User: The target is an anti-sigma factor antagonist from Desulfobacterales: MELSKKDVDGTVVVSVRGKLDTVAASEFEKYIVEQVDKSENSLIVNMSELIYIASAGLRAVLAATKKLREKQKDILLVGLQKTVKDVFKIAGFLSFCKVFDTEESALEQI

The starting antibody Fv is: VH: DVQLQESGPGLVKPSQSLSLTCSVTGYPINDDDFWSWIRQFPGNKLEWMGYILFDDITIFNPSLKSRFSITRDTSKNQFFLKLNSVTTEDTATYYCTRGGLYGFYFDFWGQGTSVTVSS VL: DIQLTQTTSSLSASLGDRVTISCRASQDIENKLNWYQQKPDGTVKLLIYYASNLHSGVPSRFTASGSGRDYSLAISNLEQEDIATYFCQQMDELPPTFGGGTKLEIK

Modelled complex:
């Protein structure tokens, strides 16, 4: 699993690549929660190169979502591959995560 | 070997609440699985009721509206259903299940417990 | 909600026969379909997941296929233990839904 971040007009965009398995999930959670704690804005997570997500990865997304909601902000997911999107869908996570095809479209909603 | 077993009353009066327990043995209730309730009506129709997963997140069938809840007690390796304001239409066999592969399929089922709602 | 139709409610066959049970979805479900066996005593087992994958411990005489809206379960070389009701279930969207079942009898 590889993580990176960039700032786009005051909004942090985190990119996650590879497999978000149970071992990788704690690193991912720490990484995204740190960005939520440092920012006043919504968080964009680009998952376009994410090929697998374990339930611990879903938990990490939920943790960040709860913290963002305390600030009246959202988590915006970008580029979900079909298999990963199916996991979010059947788990019921699409009802509280905003999903976009591109970073541009996600940024327009901020 | 994973085993699930339902327990609770077999007869409930209309307007009361139905409470059932699923006891899980041979496998811990963990964060990777979805723990579900499914019921089977007379005439064989199966209905998924909902599941509970990590952090006590619950997802319900919209058909149950706000009448239904699922809770769990990981220290006892059990999860529970509560169905409020029952009617005769809630007469069914109730199964507890494990939802494998993030709830995509139900790979282990309890034996089922018959519940009749009658005056 | 996605409806699953098993048009054959009951089916009778002889030991050693091959039978096919059909399931049709109300929309394309992209192979997100499972098959279950319910024995007469009420016990339920997963047979097939994701349209064609055999679950661990299921005999190879069970096979399944399909795509889009149309799916089937085939049982070859029927045995007495195959007396059961067979259900399809979709996992394309919430709520997961089941077919009405097909009861298989031997003889």
């Amino acid at each position: 699993m590889e993580l990176s971040k960039k700032d786009v007009d005051g909004t942090v965009v985190v990119s996650v690549r590879g497999k978000l398995d149970t071992v990788a999930a704690s690193e991912f959670e720490k990484y995204i929660v740190e960005q939520v704690d440092k920012s006043e804005n919504s968080l964009i997570v680009n998952m376009s190169e994410l090929i697998y997500i374990a339930s611990a990865g879903l938990r990490a997304v939920l943790a960040a979502t709860k913290k963002l909601r305390e600030k009246q902000k959202d988590i915006l997911l970008v580029g979900l591959q079909k298999t990963v999107k199916d996991v979010f869908k059947i788990a019921g996570f699409l009802s509280f995560c905003k999903v976009f095809d591109t970073e541009e479209s996600a940024l327009e909603q901020i | 070997d994973v085993q699930l077993q339902e327990s609770g009353p077999g007869l409930v009066k209309p307007s009361q609440s139905l409470s059932l327990t699923c006891s899980v043995t041979g496998y811990p209730i963990n964060d990777d699985d979805f723990w579900s309730w499914i019921r089977q009506f007379p005439g064989n129709k199966l209905e998924w009721m909902g599941y509970i997963l990590f952090d006590d997140i619950t997802i319900f069938n919209p058909s149950l509206k706000s009448r239904f809840s699922i809770t769990r007690d990981t220290s006892k390796n059990q999860f529970f259903l509560k169905l409020n304001s029952v009617t005769t239409e809630d007469t069914a066999t109730y199964y507890c299940t494990r939802g494998g592969l993030y709830g995509f399929y139900f790979d282990f089922w309890g034996q089922g417990t018959s519940v009749t709602v009658s005056s | 909600d996605i409806q699953l139709t098993q048009t054959t409610s009951s089916l009778s066959a002889s030991l050693g026969d091959r039978v096919t049970i059909s399931c049709r979805a109300s929309q394309d479900i992209e192979n997100k379909l499972n098959w279950y066996q319910q024995k007469p005593d009420g016990t339920v087992k997963l047979l097939i997941y994701y349209a064609s994958n055999l679950h661990s411990g299921v005999p190879s005489r069970f096979t399944a296929s399909g795509s889009g809206r149309d799916y089937s379960l085939a049982i070859s070389n029927l045995e007495q233990e195959d007396i059961a009701t067979y259900f399809c279930q979709q996992m394309d969207e919430l709520p997961p839904t089941f077919g009405g079942g097909t009861k298989l009898e031997i003889k």

Where do they meet?

Advisor: At a mostly helical site, where the target's hydrophobic Leu58, Val87, Ile90, Ala91 and Phe93 are accompanied by charged Arg59, Lys82, Asp86 and Lys89. Every structure here, and every rise or fall in binding, is a computational estimate rather than a measurement. Numbering is sequential along each chain, and residues without a chain label are the target's.

User: What does light-chain Lys32→Arg do?

Advisor: It gives a large predicted gain and becomes the template, the design that further edits build on. This CDR-L1 position keeps its salt bridge to Asp86 and now also packs against it. Arginine's broad, flat guanidinium may fit there well enough to outweigh the nearby positive charges of Lys82 and Lys89.

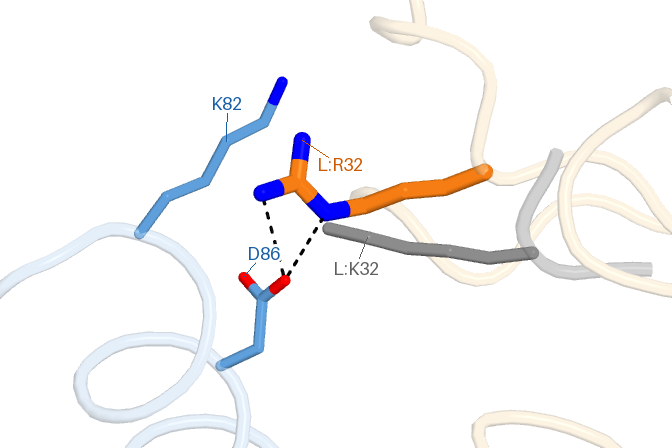
Light-chain Lys32→Arg beside Lys82 and Asp86, with the old side chain gray, the new one orange and target residues blue. These views use one predicted model apiece and draw its polar contacts as dashes; the description keeps to bonds found in a majority of the models.

User: And heavy-chain Tyr102→Phe?

Advisor: Computed binding goes down sharply, so the template stays. Without its hydroxyl, this CDR-H3 ring loses a hydrogen bond to the Ile53 backbone, a plausible cause. It still touches Tyr52 and Val87, but trades Ile53 for Ala54 and Ser55.

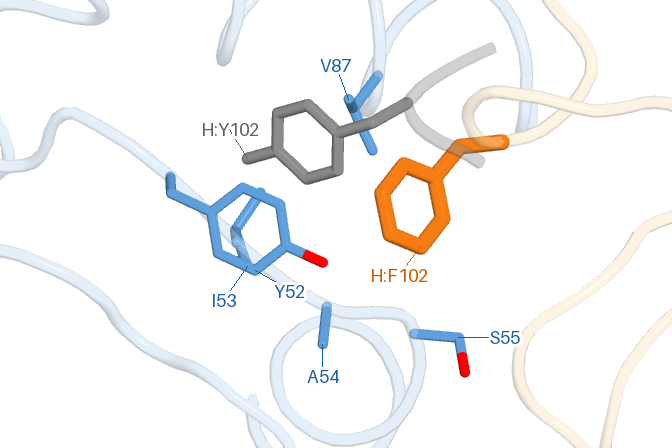
Heavy-chain Tyr102→Phe near Tyr52, Ile53 and Val87, with the old binder overlaid on the new pose.

User: What about heavy-chain Phe54→Trp/Leu101→Ala/Phe104→Trp with light-chain Tyr50→Phe?

Advisor: That is a large predicted loss, and none is kept. In the template, heavy-chain Phe54 lies against Ser55, Leu58, Arg59 and Phe93, heavy-chain Leu101 against Ser55, and heavy-chain Phe104 against Asp86, Val87 and Ile90. Light-chain Tyr50 hydrogen-bonds to Lys82. The variant cannot be placed reliably on the target, so its contacts offer no explanation.

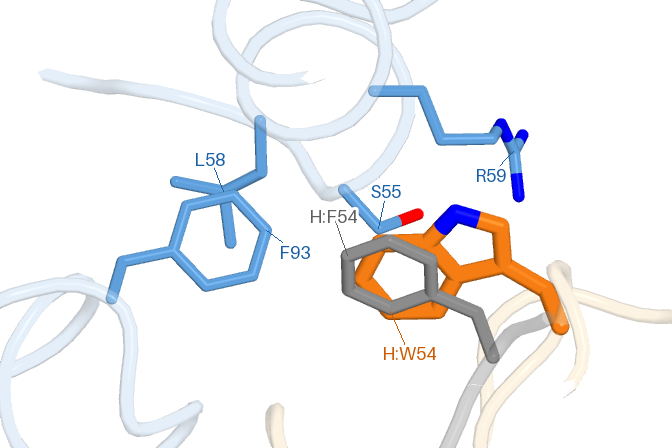
Heavy-chain Phe54→Trp with Ser55, Leu58, Arg59 and Phe93.

User: How does heavy-chain Leu53→Ile/Gly100→Lys/Tyr102→Phe/Tyr105→Arg fare?

Advisor: Predicted binding is improved, and all four enter the template. Heavy-chain Ile53 still touches Ala91, while heavy-chain positions 100 and 105 make no stable contact before or after. Heavy-chain Phe102 again loses the backbone hydrogen bond, but now reaches Ile51 and Thr83. Light-chain Glu30 and light-chain Tyr50 gain hydrogen bonds to Lys82 and Asp86, respectively. Since the phenylalanine did poorly alone, context seems to matter, but no single edit can take the credit.

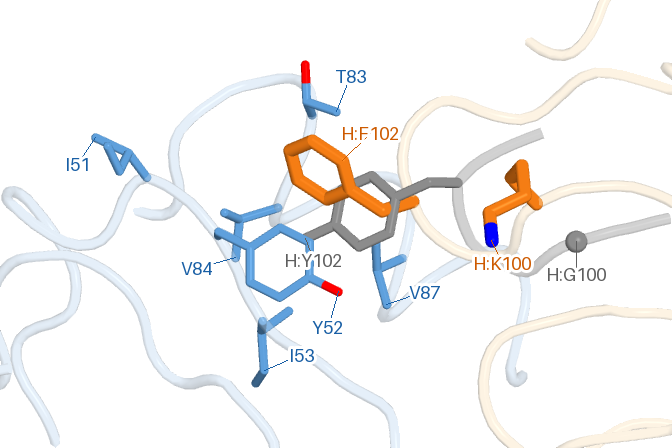
Heavy-chain Tyr102→Phe/Gly100→Lys with Ile51, Tyr52, Thr83 and Val87.

User: What follows from heavy-chain Asp32→Ser/Phe54→Tyr/Asp55→Glu with light-chain Tyr50→Ile?

Advisor: The variant is predicted to bind much more weakly and is dropped. Heavy-chain Tyr54 adds hydrogen bonds to the target backbone, and heavy-chain Ser32 bonds to Ser55 through its own backbone. However, heavy-chain Glu55 loses the Arg59 salt bridge despite keeping the charge, and light-chain Ile50 loses the bond to Asp86. These polar losses may contribute, though the step does not separate them.

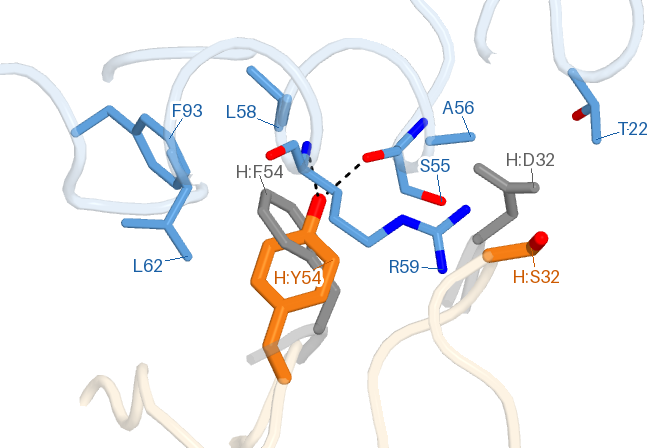
Heavy-chain Phe54→Tyr/Asp32→Ser near Ser55, Arg59 and Phe93, with the old binder overlaid on the new pose.

User: And light-chain Arg32→Tyr?

Advisor: Predicted binding is reduced, so arginine stays. The ring preserves packing with Lys82 and Asp86 but cannot form the salt bridge, suggesting that charge matters here.

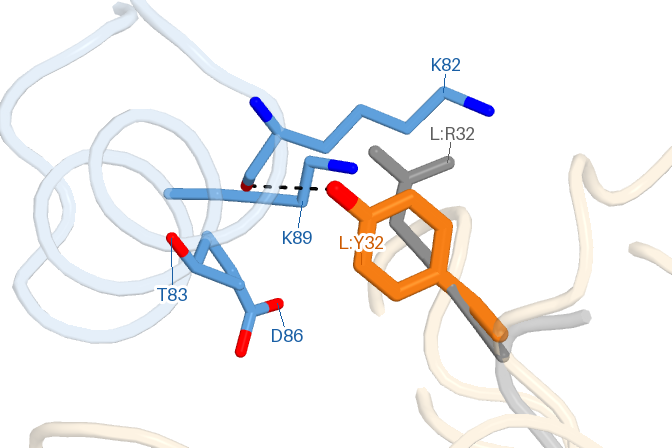
Light-chain Arg32→Tyr among Lys82, Thr83, Asp86 and Lys89.

User: What about heavy-chain Tyr51→Met/Asp55→Ala/Ile59→Leu with light-chain Asp92→Asn?

Advisor: Computed binding goes down, and the template stands. Heavy-chain Met51 only grazes Ile90, where tyrosine packed and hydrogen-bonded, and heavy-chain Ala55 gives up the Arg59 salt bridge. Heavy-chain Leu59 retains the contact with Ala91, and light-chain Asn92 its backbone bond to Lys89. The missing salt bridge is one possible cause.

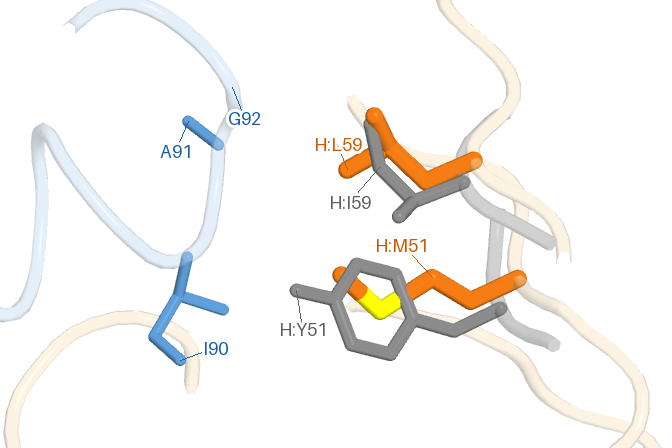
Heavy-chain Ile59→Leu/Tyr51→Met beside Ile90, Ala91 and Gly92.

User: What does heavy-chain Tyr51→Ile do?

Advisor: It brings a predicted gain and joins the template. The local contacts do not explain this, since isoleucine abandons both the packing and the hydrogen bond with Ile90. Elsewhere, heavy-chain Asp32 gains contacts with Thr22 and Ser55, while heavy-chain Asp31 lets go of Ser55 and Arg59. The benefit may come indirectly, from CDR-H1 settling differently.

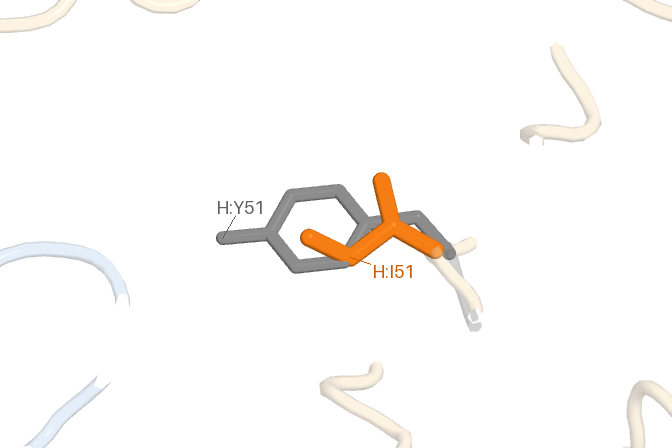
Heavy-chain Tyr51→Ile, with the old binder overlaid on the new pose and no target residue near enough to draw.

User: And heavy-chain Ile57→Val/Leu101→Met/Phe102→His with light-chain Leu94→Ile?

Advisor: This step is a predicted loss and is set aside. Heavy-chain Val57 loses a faint contact with Leu62, heavy-chain Met101 trades Ser55 for Ile90 and Ala91, and light-chain Ile94 still just brushes Ile90. Heavy-chain His102 hydrogen-bonds to Thr83 but leaves Val87. A polar ring may suit that patch less well, though it is not tested alone.

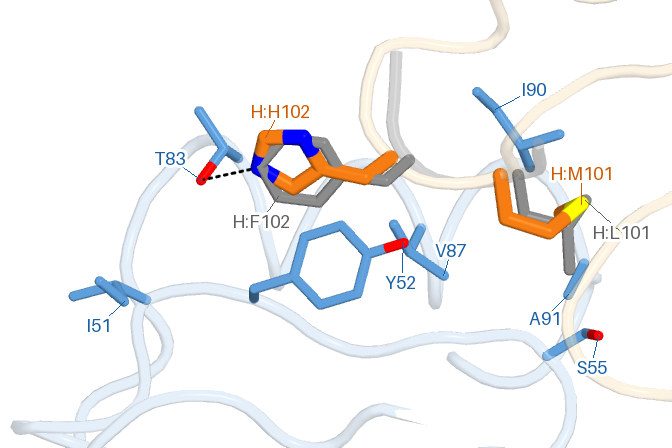
Heavy-chain Phe102→His/Leu101→Met with Tyr52, Thr83, Val87 and Ile90.

User: How does heavy-chain Phe104→Trp do by itself?

Advisor: Predicted binding is greatly reduced, so phenylalanine remains. The larger ring keeps Ile90 and adds Asp86, yet heavy-chain Asp32 loses its packing with Thr22, Ser55 and Ala56. The extra bulk may disturb how the antibody sits.

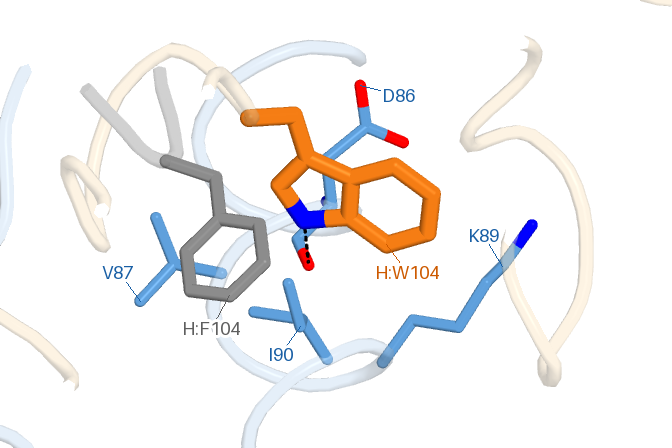
Heavy-chain Phe104→Trp beside Asp86, Val87, Lys89 and Ile90.

User: What about light-chain Tyr50→Lys?

Advisor: It is predicted to bind more weakly and is not kept. This CDR-L2 tyrosine rests on Thr83 and hydrogen-bonds to Asp86. Lysine hardly reaches Thr83 and forms no salt bridge with Asp86, so its charge apparently cannot replace a well-placed ring and hydroxyl.

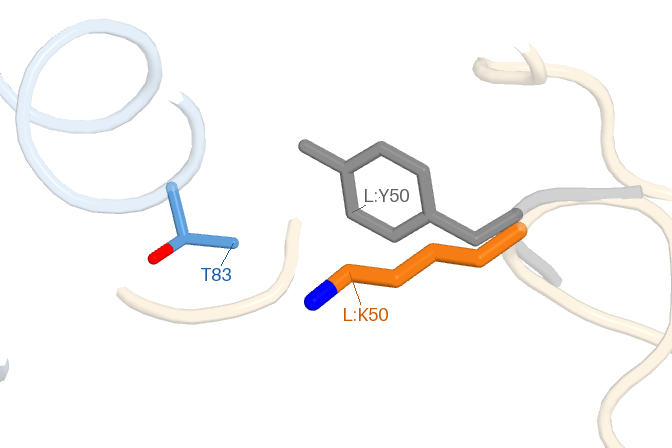
Light-chain Tyr50→Lys near Thr83, with the old binder overlaid on the new pose.

User: And heavy-chain Asp55→Phe?

Advisor: Computed binding goes down, leaving the template as it is. The Arg59 salt bridge gives way to packing against Arg59 and Leu62. This single edit supports what the glutamate and alanine variants suggest, that the charge pair is worth keeping.

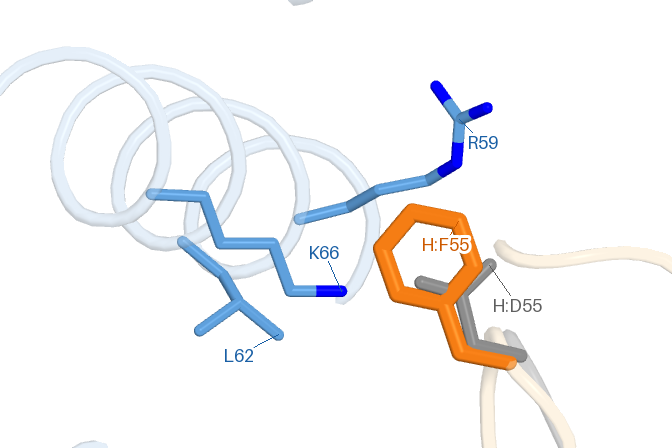
Heavy-chain Asp55→Phe with Arg59, Leu62 and Lys66.

User: What happens with light-chain Arg32→Phe?

Advisor: A large predicted loss rules it out. Phenylalanine lies against Lys82 and Thr83 and loses Asp86 altogether. Removing a positive charge near Lys82 apparently does not make up for that.

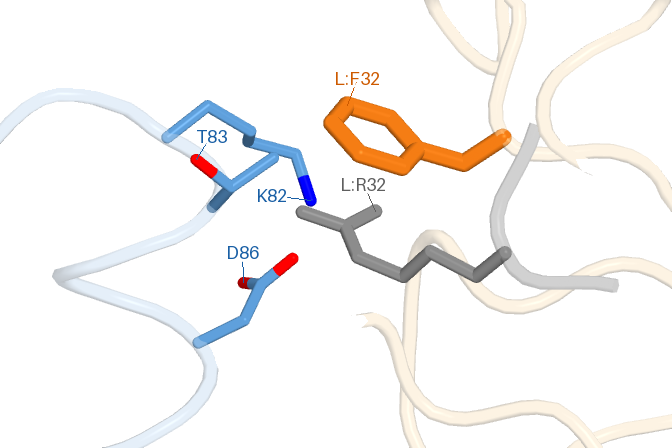
Light-chain Arg32→Phe beside Lys82, Thr83 and Asp86.

User: And returning to lysine, with light-chain Arg32→Lys?

Advisor: Predicted binding is reduced, and arginine is retained. Lysine keeps both the packing and the salt bridge with Asp86, and light-chain Glu30 even gains a salt bridge to Lys82. The contacts do not explain the loss, but it agrees with the first step.

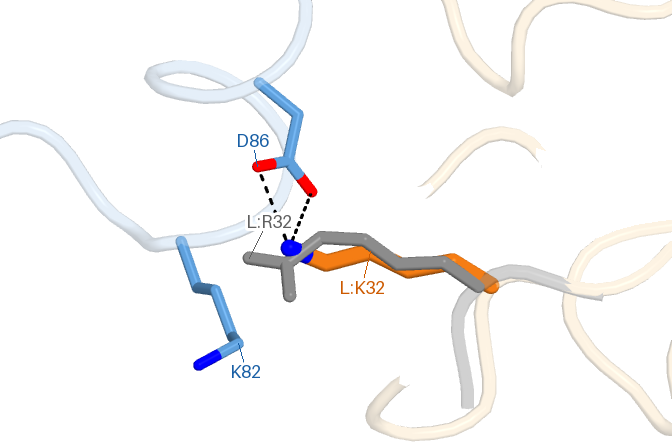
Light-chain Arg32→Lys beside Lys82 and Asp86.

User: What does heavy-chain Phe104→Ile do?

Advisor: It gives a predicted loss and is dropped. Like tryptophan, isoleucine touches Asp86 as well as Ile90, while heavy-chain Asp32 loses its packing. With both a larger and a smaller side chain falling short, shape probably matters more than size alone.

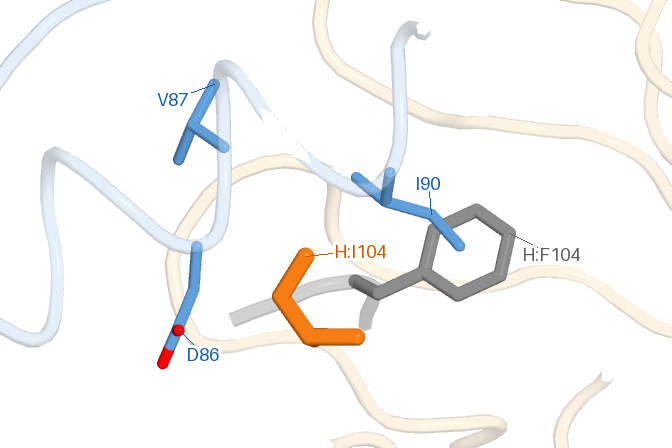
Heavy-chain Phe104→Ile with Asp86, Val87 and Ile90.

User: Which design comes out best?

Advisor: The template carrying heavy-chain Tyr51→Ile/Leu53→Ile/Gly100→Lys/Tyr102→Phe/Tyr105→Arg and light-chain Lys32→Arg. It is predicted to bind far more tightly than the start, with a confidently modelled interface.

Its sequence is: VH: DVQLQESGPGLVKPSQSLSLTCSVTGYPINDDDFWSWIRQFPGNKLEWMGIIIFDDITIFNPSLKSRFSITRDTSKNQFFLKLNSVTTEDTATYYCTRGKLFGFRFDFWGQGTSVTVSS VL: DIQLTQTTSSLSASLGDRVTISCRASQDIENRLNWYQQKPDGTVKLLIYYASNLHSGVPSRFTASGSGRDYSLAISNLEQEDIATYFCQQMDELPPTFGGGTKLEIK

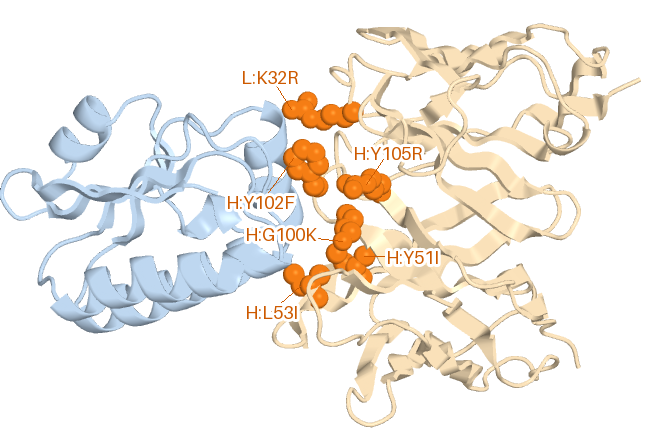
The whole final complex, with the target pale blue, the binder pale orange and side chains that differ from the start as orange spheres.

User: What does this target want from a binder?

Advisor: The predictions favor hydrophobic packing supported by well-placed polar partners. Heavy-chain Phe54 covers Leu58 and Phe93, while heavy-chain Leu101, Phe102 and Phe104 together cover the target's Tyr52, Val87 and Ile90. Asp86 is best served by light-chain Arg32 and light-chain Tyr50, and Arg59 by the short carboxylate of heavy-chain Asp55. Heavy-chain Asp32 adds contacts at Thr22 and Ser55, and heavy-chain position 51 does better with isoleucine than tyrosine despite making no stable contact.

They disfavor aromatic rings in place of either salt bridge, lysine at light-chain position 50, and tryptophan or isoleucine at heavy-chain position 104. Heavy-chain Phe102 is supported only alongside the edits that arrive with it, so avoid removing that tyrosine's hydroxyl in isolation.